Substitutions in an antibody Fv against a chalcone isomerase domain-containing protein

The target was a chalcone isomerase domain-containing protein from Burkholderiales.

Target sequence: MSKSTIATMRSRFLSLRLFCLCSALLSCQAYALEIHQVKIEPHVHLANKDLVLNGAGLRSVLFAKAYVAALYLPEKTENPSQVIAGGPRKMVLHILRDIEVGELASAMLKGMRKNNTPKDLADVTMQMASFGQVFGTIPMVKNGDTITFDYVPGVGSSAYVNKTRLGDVLPGDQFARVFFRIWLGEQPVQETLKRELLGLPATIAADKTYRN

Starting Fv, numbered sequentially along each chain: VH: EVQLQESGPSLVKPSQTLSLTCSVTGDSVTYYSWSWIRKFPGNKLEYMGYIDPDGDTVYHPSLKSRISITRDTSKNQYYLQLNSVTTEDTATYYCASKGGRVWGAGTTVTVSS VL: DIVLTQSPATLSVTPGDSVSLSCRASQSIFFFLHWYQQKSHESPRLLIKYARTRLSGIPSRFSGSGSGTDFTLSINSVETEDFGMYFCQQNFPDSYTFGGGTKLEIK

Predicted structure:
């Protein structure tokens, strides 16, 4: 065997060890995901099930960073239809600036209208009314607050500000489908956020580069 | 503290264009949504429309064919244009933040020959 | 168009009385209903946002209630500074309309 062959084999082993070490470091970084100085939990619990982080991203309005959203599912998926039709899910909004709750509610209503038929909205009128009464009691969420939306099949939907539940559980699956389409529907509140919640690169151009 | 002040003519002839200016102080005109509202004789209010931070506008349907709301970031102002006015456009015109938290003092415009 | 009907058109009261002002929407507007006060020679003043949320600096004697199509502004123990016009306004979903107003006047 030539000295060149031995050096090549050692170089390959060193490269393999370096590659494995980099992969391990990337795995450790995945446990401590941070977006815009918000630490994102990799796992959460809901209804006696473990949910995993599917994706997270920033919601911006003009020049302002409004919140970081994190979507948690039983199993990861890039398919928004599987999320909407699927089982339990949790959306956590990590608030980055003081937001009037009424303005947040107005934006959510616009998102629901854009992504659902008039019949879909009519079918959830009672849930929307109940949700609105509770949100009407809260004037503002502050930087550092969290807003959480839970859906559990057979139970319904719940909303939280920090650790306090807002009102009663909203029954049925239909409200959860209508509501989560704000972020995951065909006309999402922000396209880059939809992609990031699904575990995809923020833009199609970045996605194509990554795949190639 | 955000303050709003209307300015423009107090008298406009029928068929002319009414042009009003709202001067914004205390924050940038591009950071919030801004509206025009008018009060007719007889104490009836009409929400004429607004411009959002992206520059998109929403107008009252009855005004859509003749209203324009615009802004100038260098002057920190936003504007109302109402074309082809009639005596029925006689009103006090207010600029306001979209959410209604801040209002100008109002300017009375009479449409008369 | 969503029509807001306010009643009564005029409400004559003595200071210290408690009153309720009604606003009815021609179709459901959920909680997207706001209340304004306008005194003579003043600009409108936002009192209540989203049916029930009192703005900072608004006296606690003012409260809002309702959802869907029926909304109420309540004033407990009216004070002399409360006399004037009261308007409801809705913004659901992209429609922005005012009610015709209720005049609160001294008896």
């Amino acid at each position: 065997m030539s000295k060149s062959t031995i050096a090549t084999m050692r170089s390959r082993f060193l490269s393999l060890r370096l590659f494995c070490l980099c992969s391990a470091l990337l795995s450790c970084q995945a446990y401590a995901l941070e977006i815009h100085q918000v630490k994102i939990e990799p796992h959460v619990h809901l209804a006696n099930k473990d949910l995993v982080l599917n994706g997270a991203g920033l919601r911006s309005v003009l020049f302002a960073k409004a919140y970081v959203a994190a979507l948690y599912l039983p199993e990861k998926t890039e398919n928004p239809s599987q999320v909407i039709a699927g089982g339990p899910r949790k959306m956590v909004l990590h608030i980055l600036r003081d937001i009037e709750v009424g303005e947040l509610a107005s934006a959510m209503l616009k998102g629901m209208r854009k992504n659902n038929t008039p019949k879909d909205l009519a079918d959830v009128t009672m849930q929307m009314a109940s949700f609105g009464q509770v949100f009407g009691t809260i004037p503002m969420v502050k930087n550092g607050d969290t807003i959480t939306f839970d859906y559990v099949p057979g139970v319904g939907s719940s909303a939280y500000v920090n650790k306090t539940r807002l009102g009663d559980v909203l029954p049925g699956d239909q409200f959860a489908r209508v509501f989560f389409r704000i972020w995951l529907g065909e006309q999402p509140v922000q396209e880059t956020l939809k992609r990031e919640l699904l575990g995809l690169p923020a833009t199609i151009a970045a996605d194509k580069t990554y795949r190639n | 503290e955000v303050q709003l002040q209307e300015s423009g003519p107090s008298l406009v002839k029928p068929s002319q264009t009414l042009s009003l200016t709202c001067s914004v102080t205390g924050d940038s005109v591009t950071y919030y949504s801004w509206s025009w509202i008018r009060k007719f004789p007889g104490n009836k209010l009409e929400y004429m429309g607004y411009i959002d931070p992206d520059g998109d506008t929403v107008y009252h349907p009855s005004l859509k064919s003749r209203i324009s709301i615009t802004r100038d970031t260098s002057k920190n102002q936003y504007y109302l244009q109402l074309n082809s006015v009639t005596t029925e456009d006689t009103a006090t015109y207010y600029c306001a933040s979209k959410g209604g938290r801040v209002w100008g003092a109002g300017t009375t415009v009479t449409v008369s020959s | 168009d969503i029509v807001l009907t306010q009643s009564p058109a005029t409400l004559s009261v003595t200071p210290g009385d408690s009153v309720s002002l009604s606003c009815r929407a021609s179709q459901s507007i959920f909680f997207f209903l706001h209340w304004y006060q306008q005194k003579s020679h003043e600009s409108p003043r936002l009192l209540i946002k989203y049916a029930r949320t009192r703005l900072s600096g608004i006296p606690s004697r003012f409260s809002g209630s309702g959802s869907g199509t029926d909304f109420t502004l309540s004033i407990n123990s009216v004070e002399t500074e409360d006399f004037g016009m009261y308007f409801c306004q809705q913004n659901f979903p992209d429609s922005y309309t005012f009610g015709g107003g209720t005049k609160l006047e001294i008896k």

All structures and effects on binding below came from prediction and are plausible estimates, with none measured.

Trial 1 combined heavy D54M with light Y50N/D94E and was predicted to bind worse than the reference, the best design so far, here the starting Fv. Neither could be placed reliably on the target, so no contact explained the difference.

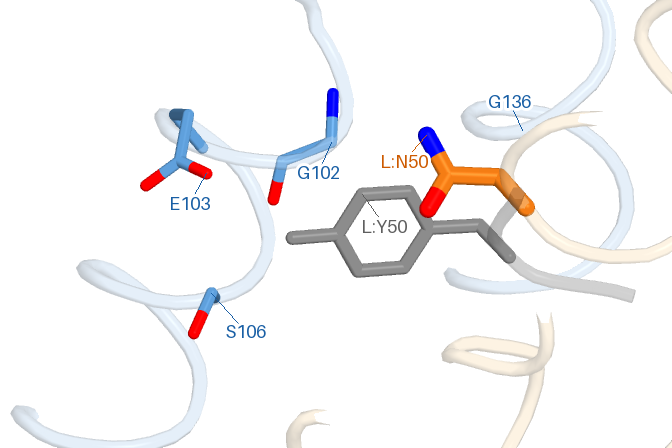
Light Y50N near target Gly102, Glu103, Ser106 and Gly136, with the old side chain gray, the new one orange and target residues blue. Dashes in these pictures mark polar contacts in a single prediction; the text counts only contacts that most of the models share.

Trial 2, heavy T30G with light F30L/P93S, greatly increased predicted affinity. A defined binding pose emerged, in which light Leu30 rested on the target's helical Met128 and Ala129, heavy Gly30 grazed target Leu62, and light Ser93 brushed target Arg113. Leucine suits such a nonpolar patch, but no single substitution could be credited. This variant became the reference.

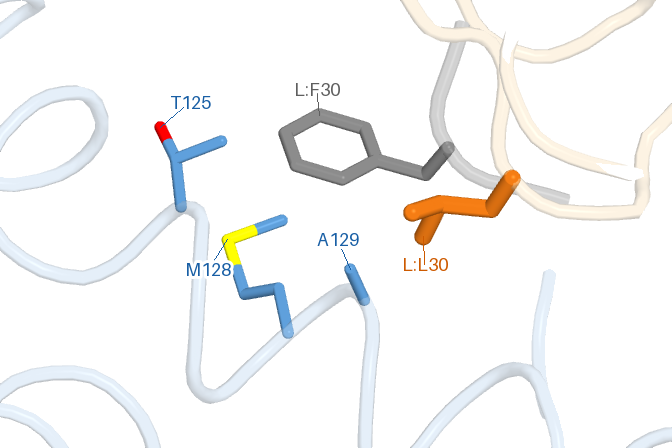
Light F30L beside target Thr125, Met128 and Ala129.

Trial 3 introduced heavy P53F and light T53N, and the predicted effect was positive. In heavy CDR-H2, Pro53 had reached only target Val61, while the larger Phe53 also covered Leu62, plausibly burying more hydrophobic surface. In CDR-L2, light Asn53 met target Pro139 where threonine had made no lasting contact. Light Lys49, a framework residue, also gained a salt bridge to target Glu103. Both substitutions were kept.

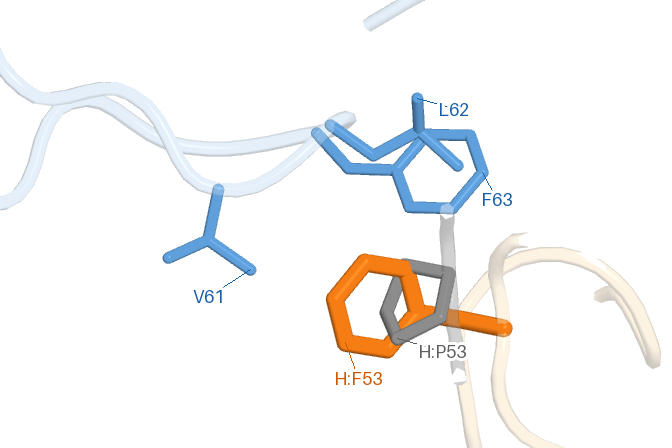
Heavy P53F beside target Val61, Leu62 and Phe63.

Trial 4, heavy G30S with light F31I, was predicted to bind far worse, and its pose was unresolved. Heavy Gly30 had no consistent contact in the reference, but light Phe31 in CDR-L1 lay against target Ala105, Gly132 and Gly136. These small helical residues leave a surface that a flat ring may cover better than branched isoleucine can.

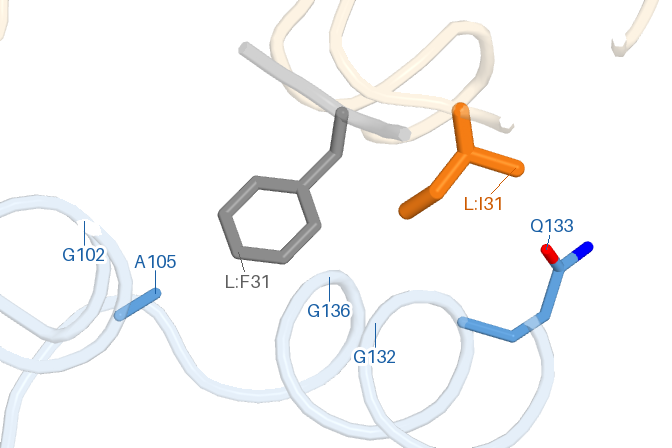
Light F31I with target Gly102, Ala105, Gly132, Gln133 and Gly136.

In trial 5, heavy Y31K with light F31G/F32Y was predicted to destabilize the complex severely. Heavy Tyr31 had contacted target Phe63, and light Phe32 had sat against target Ala105, Ser106 and Leu109. The variant removed the rings at heavy 31 and light 31 and added a hydroxyl at a largely nonpolar contact. With no dependable pose, these effects could not be separated.

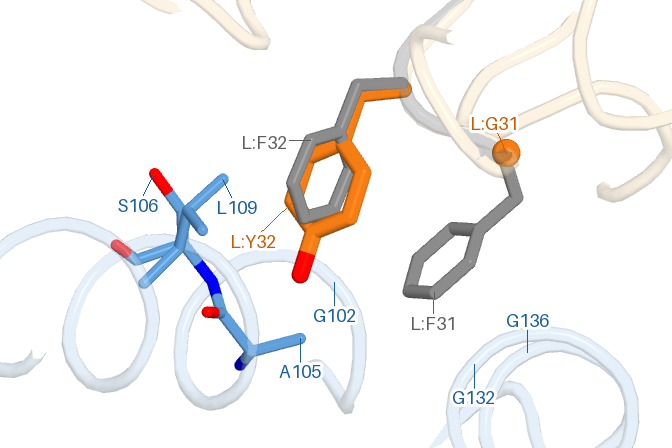
Light F31G/F32Y laid onto the earlier pose, with target Ala105, Ser106, Leu109, Gly132 and Gly136.

Trial 6 paired heavy Y31V with light L30M/F31H and scored far below the reference, again without a reliable pose. It disturbed the contacts of heavy Tyr31 with target Phe63 and light Leu30 with target Ala129. Histidine retained a ring at light 31, but a smaller, more polar one, probably less suited to the target's glycine and alanine surface.

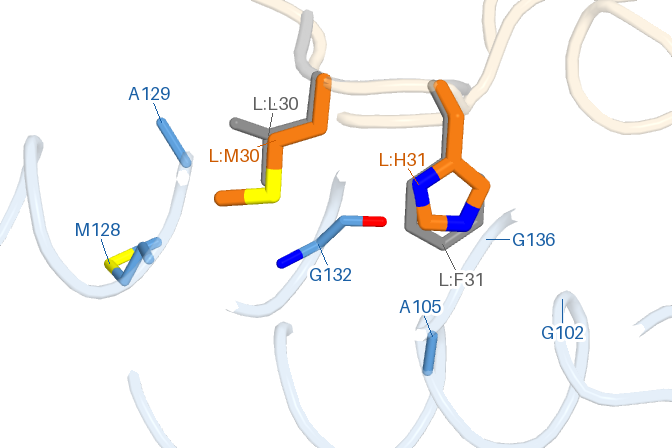
Light L30M/F31H laid onto the earlier pose, with target Ala105, Met128, Ala129, Gly132 and Gly136.

With heavy G30S and light F31G/Y50L in trial 7, predicted affinity decreased sharply and the placement became uncertain. Light Tyr50 in CDR-L2 had lain against target Gly102 and Glu103 and hydrogen-bonded to the latter. Leucine's side chain cannot form that bond, and glycine left nothing to replace the light Phe31 ring.

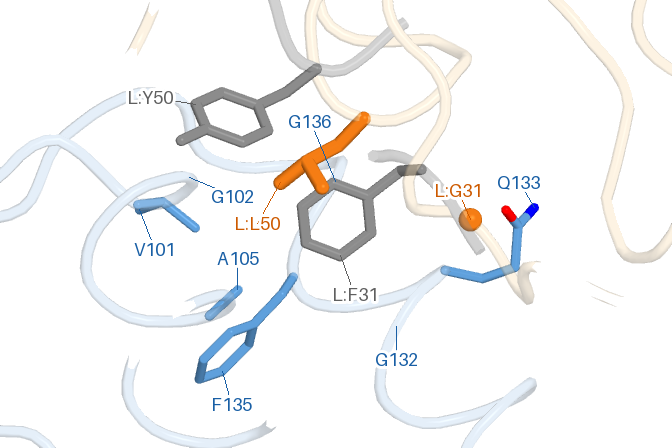
Light F31G/Y50L with target Gly102, Ala105, Gly132 and Gly136.

Trial 8, heavy D52E/G99N, was predicted to bind better. Asp52 in CDR-H2 had formed a salt bridge with target Lys110, which the longer Glu52 only skimmed, and neither residue at position 99 in CDR-H3 held a contact. The direct contacts therefore did not explain the gain, although light Arg52 newly reached target Thr137. This variant became the reference.

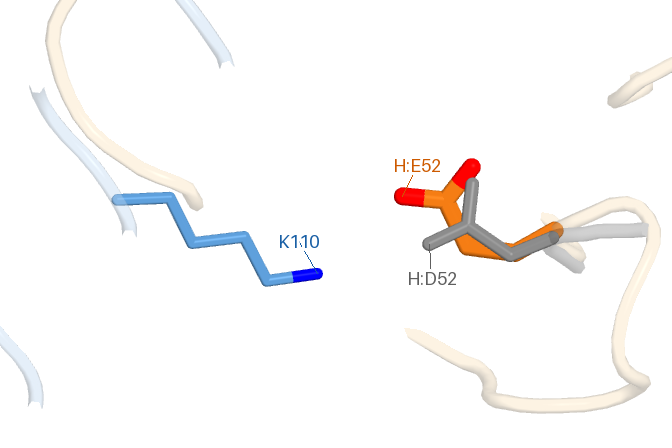
Heavy D52E beside target Lys110.

For trial 9, heavy F53W with light F92L/S93T, the predicted effect was strongly negative. Heavy Trp53 still lay on target Val61 and Leu62, and light Thr93, like serine, only brushed target Arg113. In CDR-L3, light Leu92 kept the contact with target Leu109 and the backbone hydrogen bond to Arg113, but lost phenylalanine's packing against that arginine. Light Arg52 also left target Thr137. A new salt bridge from light Asp94 to Arg113 apparently did not compensate.

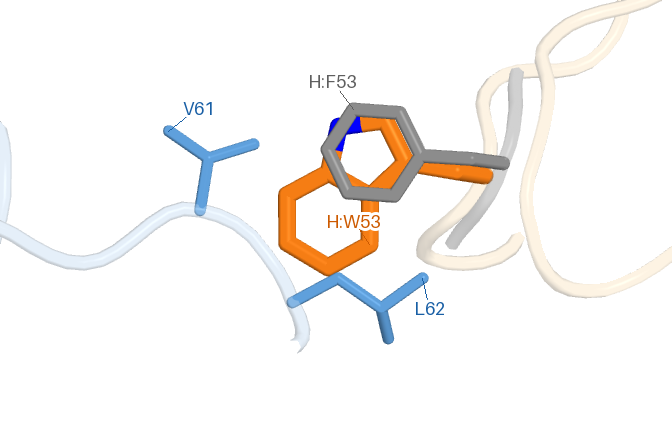
Heavy F53W beside target Val61 and Leu62.

Trial 10 combined heavy Y31F with light F31I and scored far below the reference. Heavy Phe31 kept tyrosine's contact with target Leu62 but lost Phe63. Light Ile31 touched only target Gly132, giving up Ala105 and Gly136, which supported the idea that this surface needs a broad ring.

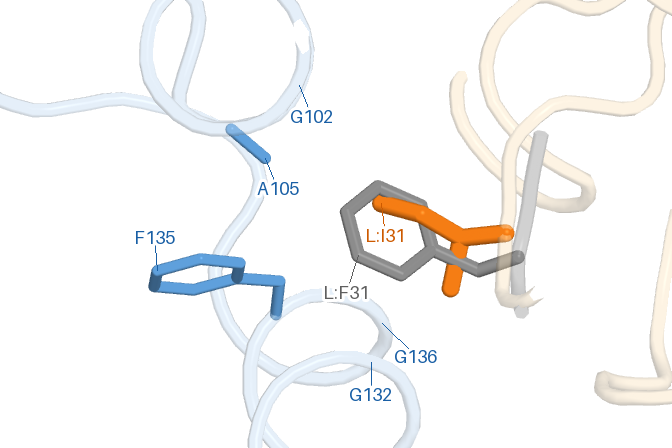
Light F31I with target Gly102, Ala105, Gly132, Phe135 and Gly136.

Trial 11, heavy F53Y with light L30M, left predicted affinity essentially unchanged. Heavy Tyr53 covered target Val61 and Leu62 as phenylalanine had, suggesting room for a hydroxyl. Light Met30 traded leucine's packing on target Met128 and Ala129 for glancing contact with Met128 and Gly132, and light Arg52 lost target Thr137. Neither substitution was kept.

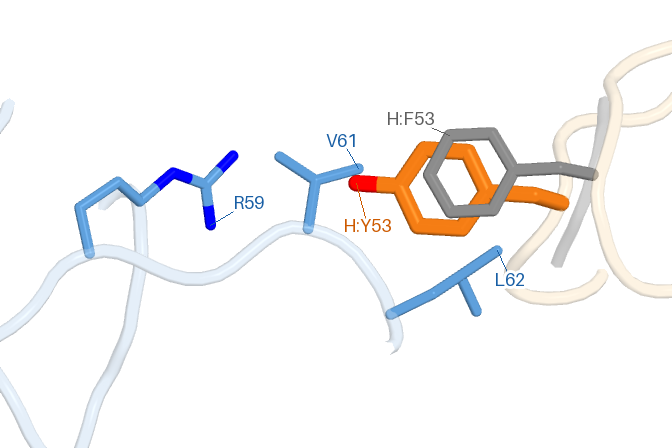
Heavy F53Y beside target Arg59, Val61 and Leu62.

In trial 12, heavy R101Y with light L30F/F32Y was predicted to bind much worse and had no trustworthy pose. Tyrosine removed the charge with which heavy Arg101 in CDR-H3 had paired with target Glu100. The light substitutions restored the bulkier starting residue by target Met128 and Ala129 and again placed a hydroxyl near target Leu109. Any of these could have contributed.

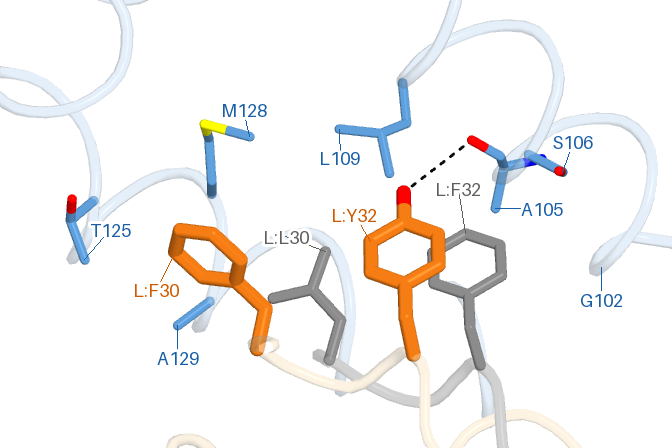
Light L30F/F32Y with target Ala105, Ser106, Leu109, Met128 and Ala129.

Trial 13, heavy F53W with light L30H/F92S, was predicted to destabilize the complex greatly, and the pose was lost. Polar residues replaced light Leu30 on target Met128 and Ala129 and light Phe92 on target Leu109 and Arg113, probably sacrificing hydrophobic packing. As in trial 9, heavy Trp53 came with the loss of light Phe92, so its own effect on the Val61 and Leu62 patch stayed unknown.

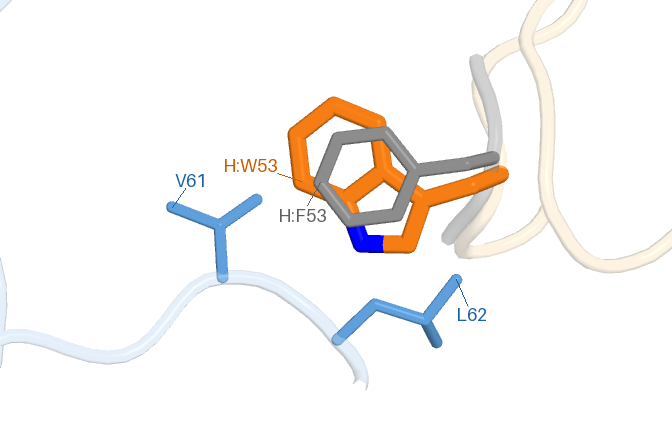
Heavy F53W laid onto the earlier pose, beside target Val61 and Leu62.

Trial 14 made heavy G30D/R101K and light F31Y, with a strongly negative predicted effect. Heavy Asp30 grazed target Leu62 as glycine had, and heavy Lys101 preserved the salt bridge to target Glu100. Light Tyr31 kept target Gly132 and Gly136 but exchanged Ala105 for Gln133. The pose shifted, and light Arg52 lost target Thr137. The added hydroxyl may have prevented the ring from seating as before.

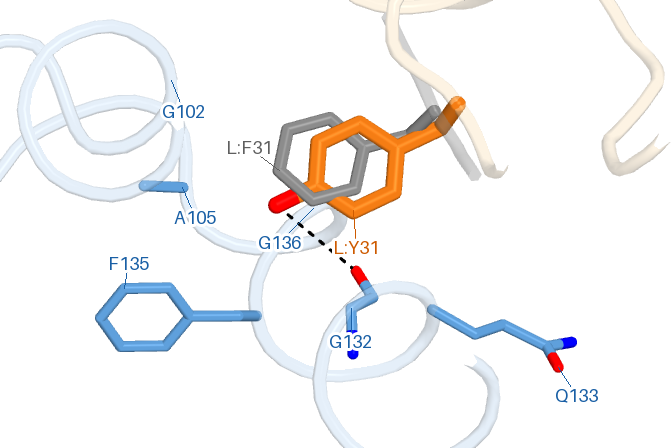
Light F31Y with target Ala105, Gly132, Gln133 and Gly136.

Light L30F/Y50H, in trial 15, decreased predicted affinity substantially. Phe30 contacted target Met128 and Ala129 just as leucine had. The shorter His50 stayed on target Gly102 but lost the hydrogen bond to Glu103. That was the clearest change, though a cost from the extra bulk at position 30 could not be excluded.

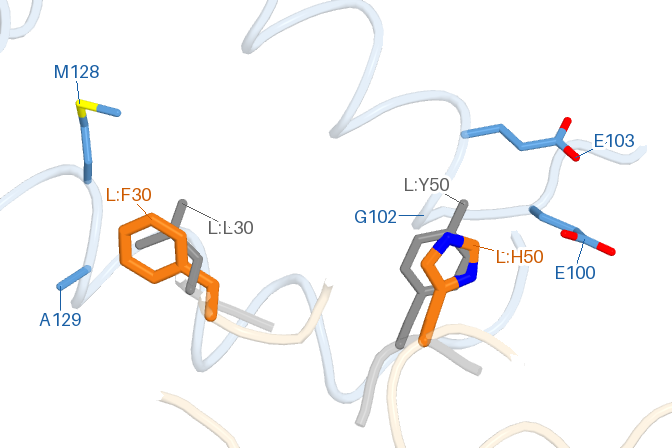
Light L30F/Y50H with target Gly102, Glu103, Met128 and Ala129.

Trial 16, heavy Y31N with light N91S/Y96F, was predicted to stabilize the complex. In CDR-H1, heavy Asn31 gave up tyrosine's packing on target Leu62 and Phe63 and merely brushed Leu62, so that ring appeared dispensable. Light positions 91 and 96 had no persistent target contact before or after. Light Phe31 additionally reached target Gly102, perhaps through an indirect adjustment of the loops, but the cause of the gain remained unclear. All three substitutions were kept.

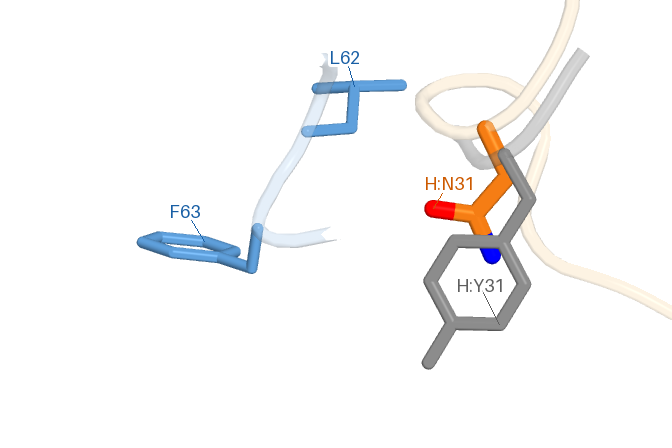
Heavy Y31N beside target Leu62 and Phe63.

The trial 16 design was the best overall, with a confidently modelled interface and far better predicted binding than the start. It carried heavy T30G/Y31N/D52E/P53F/G99N and light F30L/T53N/N91S/P93S/Y96F.

Final sequence: VH: EVQLQESGPSLVKPSQTLSLTCSVTGDSVGNYSWSWIRKFPGNKLEYMGYIEFDGDTVYHPSLKSRISITRDTSKNQYYLQLNSVTTEDTATYYCASKNGRVWGAGTTVTVSS VL: DIVLTQSPATLSVTPGDSVSLSCRASQSILFFLHWYQQKSHESPRLLIKYARNRLSGIPSRFSGSGSGTDFTLSINSVETEDFGMYFCQQSFSDSFTFGGGTKLEIK

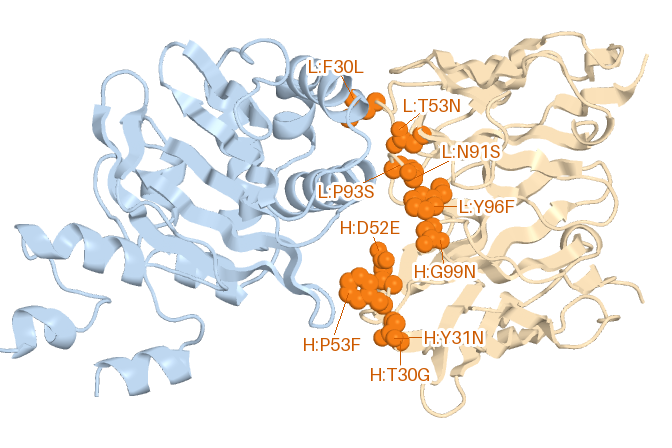
The whole final complex, with the target pale blue, the binder pale orange and side chains differing from the start as orange spheres.

The predictions favored light-chain aromatics against the target's helices: Phe31 over Gly102, Ala105, Gly132 and Gly136, Phe32 on Ala105, Ser106 and Leu109, and Phe92 on Leu109 and Arg113. Light Tyr50 supplied both a ring on target Gly102 and a hydrogen bond to the Glu103 backbone. Every variant that altered one of these four was predicted to bind worse, though each also carried other substitutions.

Around that core, the predictions favored leucine at light 30 by target Ala129, and phenylalanine at heavy 53 on target Val61 and Leu62, with light Met30 and heavy Tyr53 tolerated together. Complementary charges completed the final model: heavy Arg101 with target Glu100, light Lys49 with Glu100 and Glu103, and heavy Glu52 with Lys110, a salt bridge that appeared by the final design. Light Arg52 and Asn53 added contacts with target Thr137 and Pro139.

The changes to avoid, as far as these combined substitutions could show, were smaller or more polar side chains at light 31 and 92, an added hydroxyl at light 31 or 32, and loss of the hydrogen-bonding tyrosine at light 50.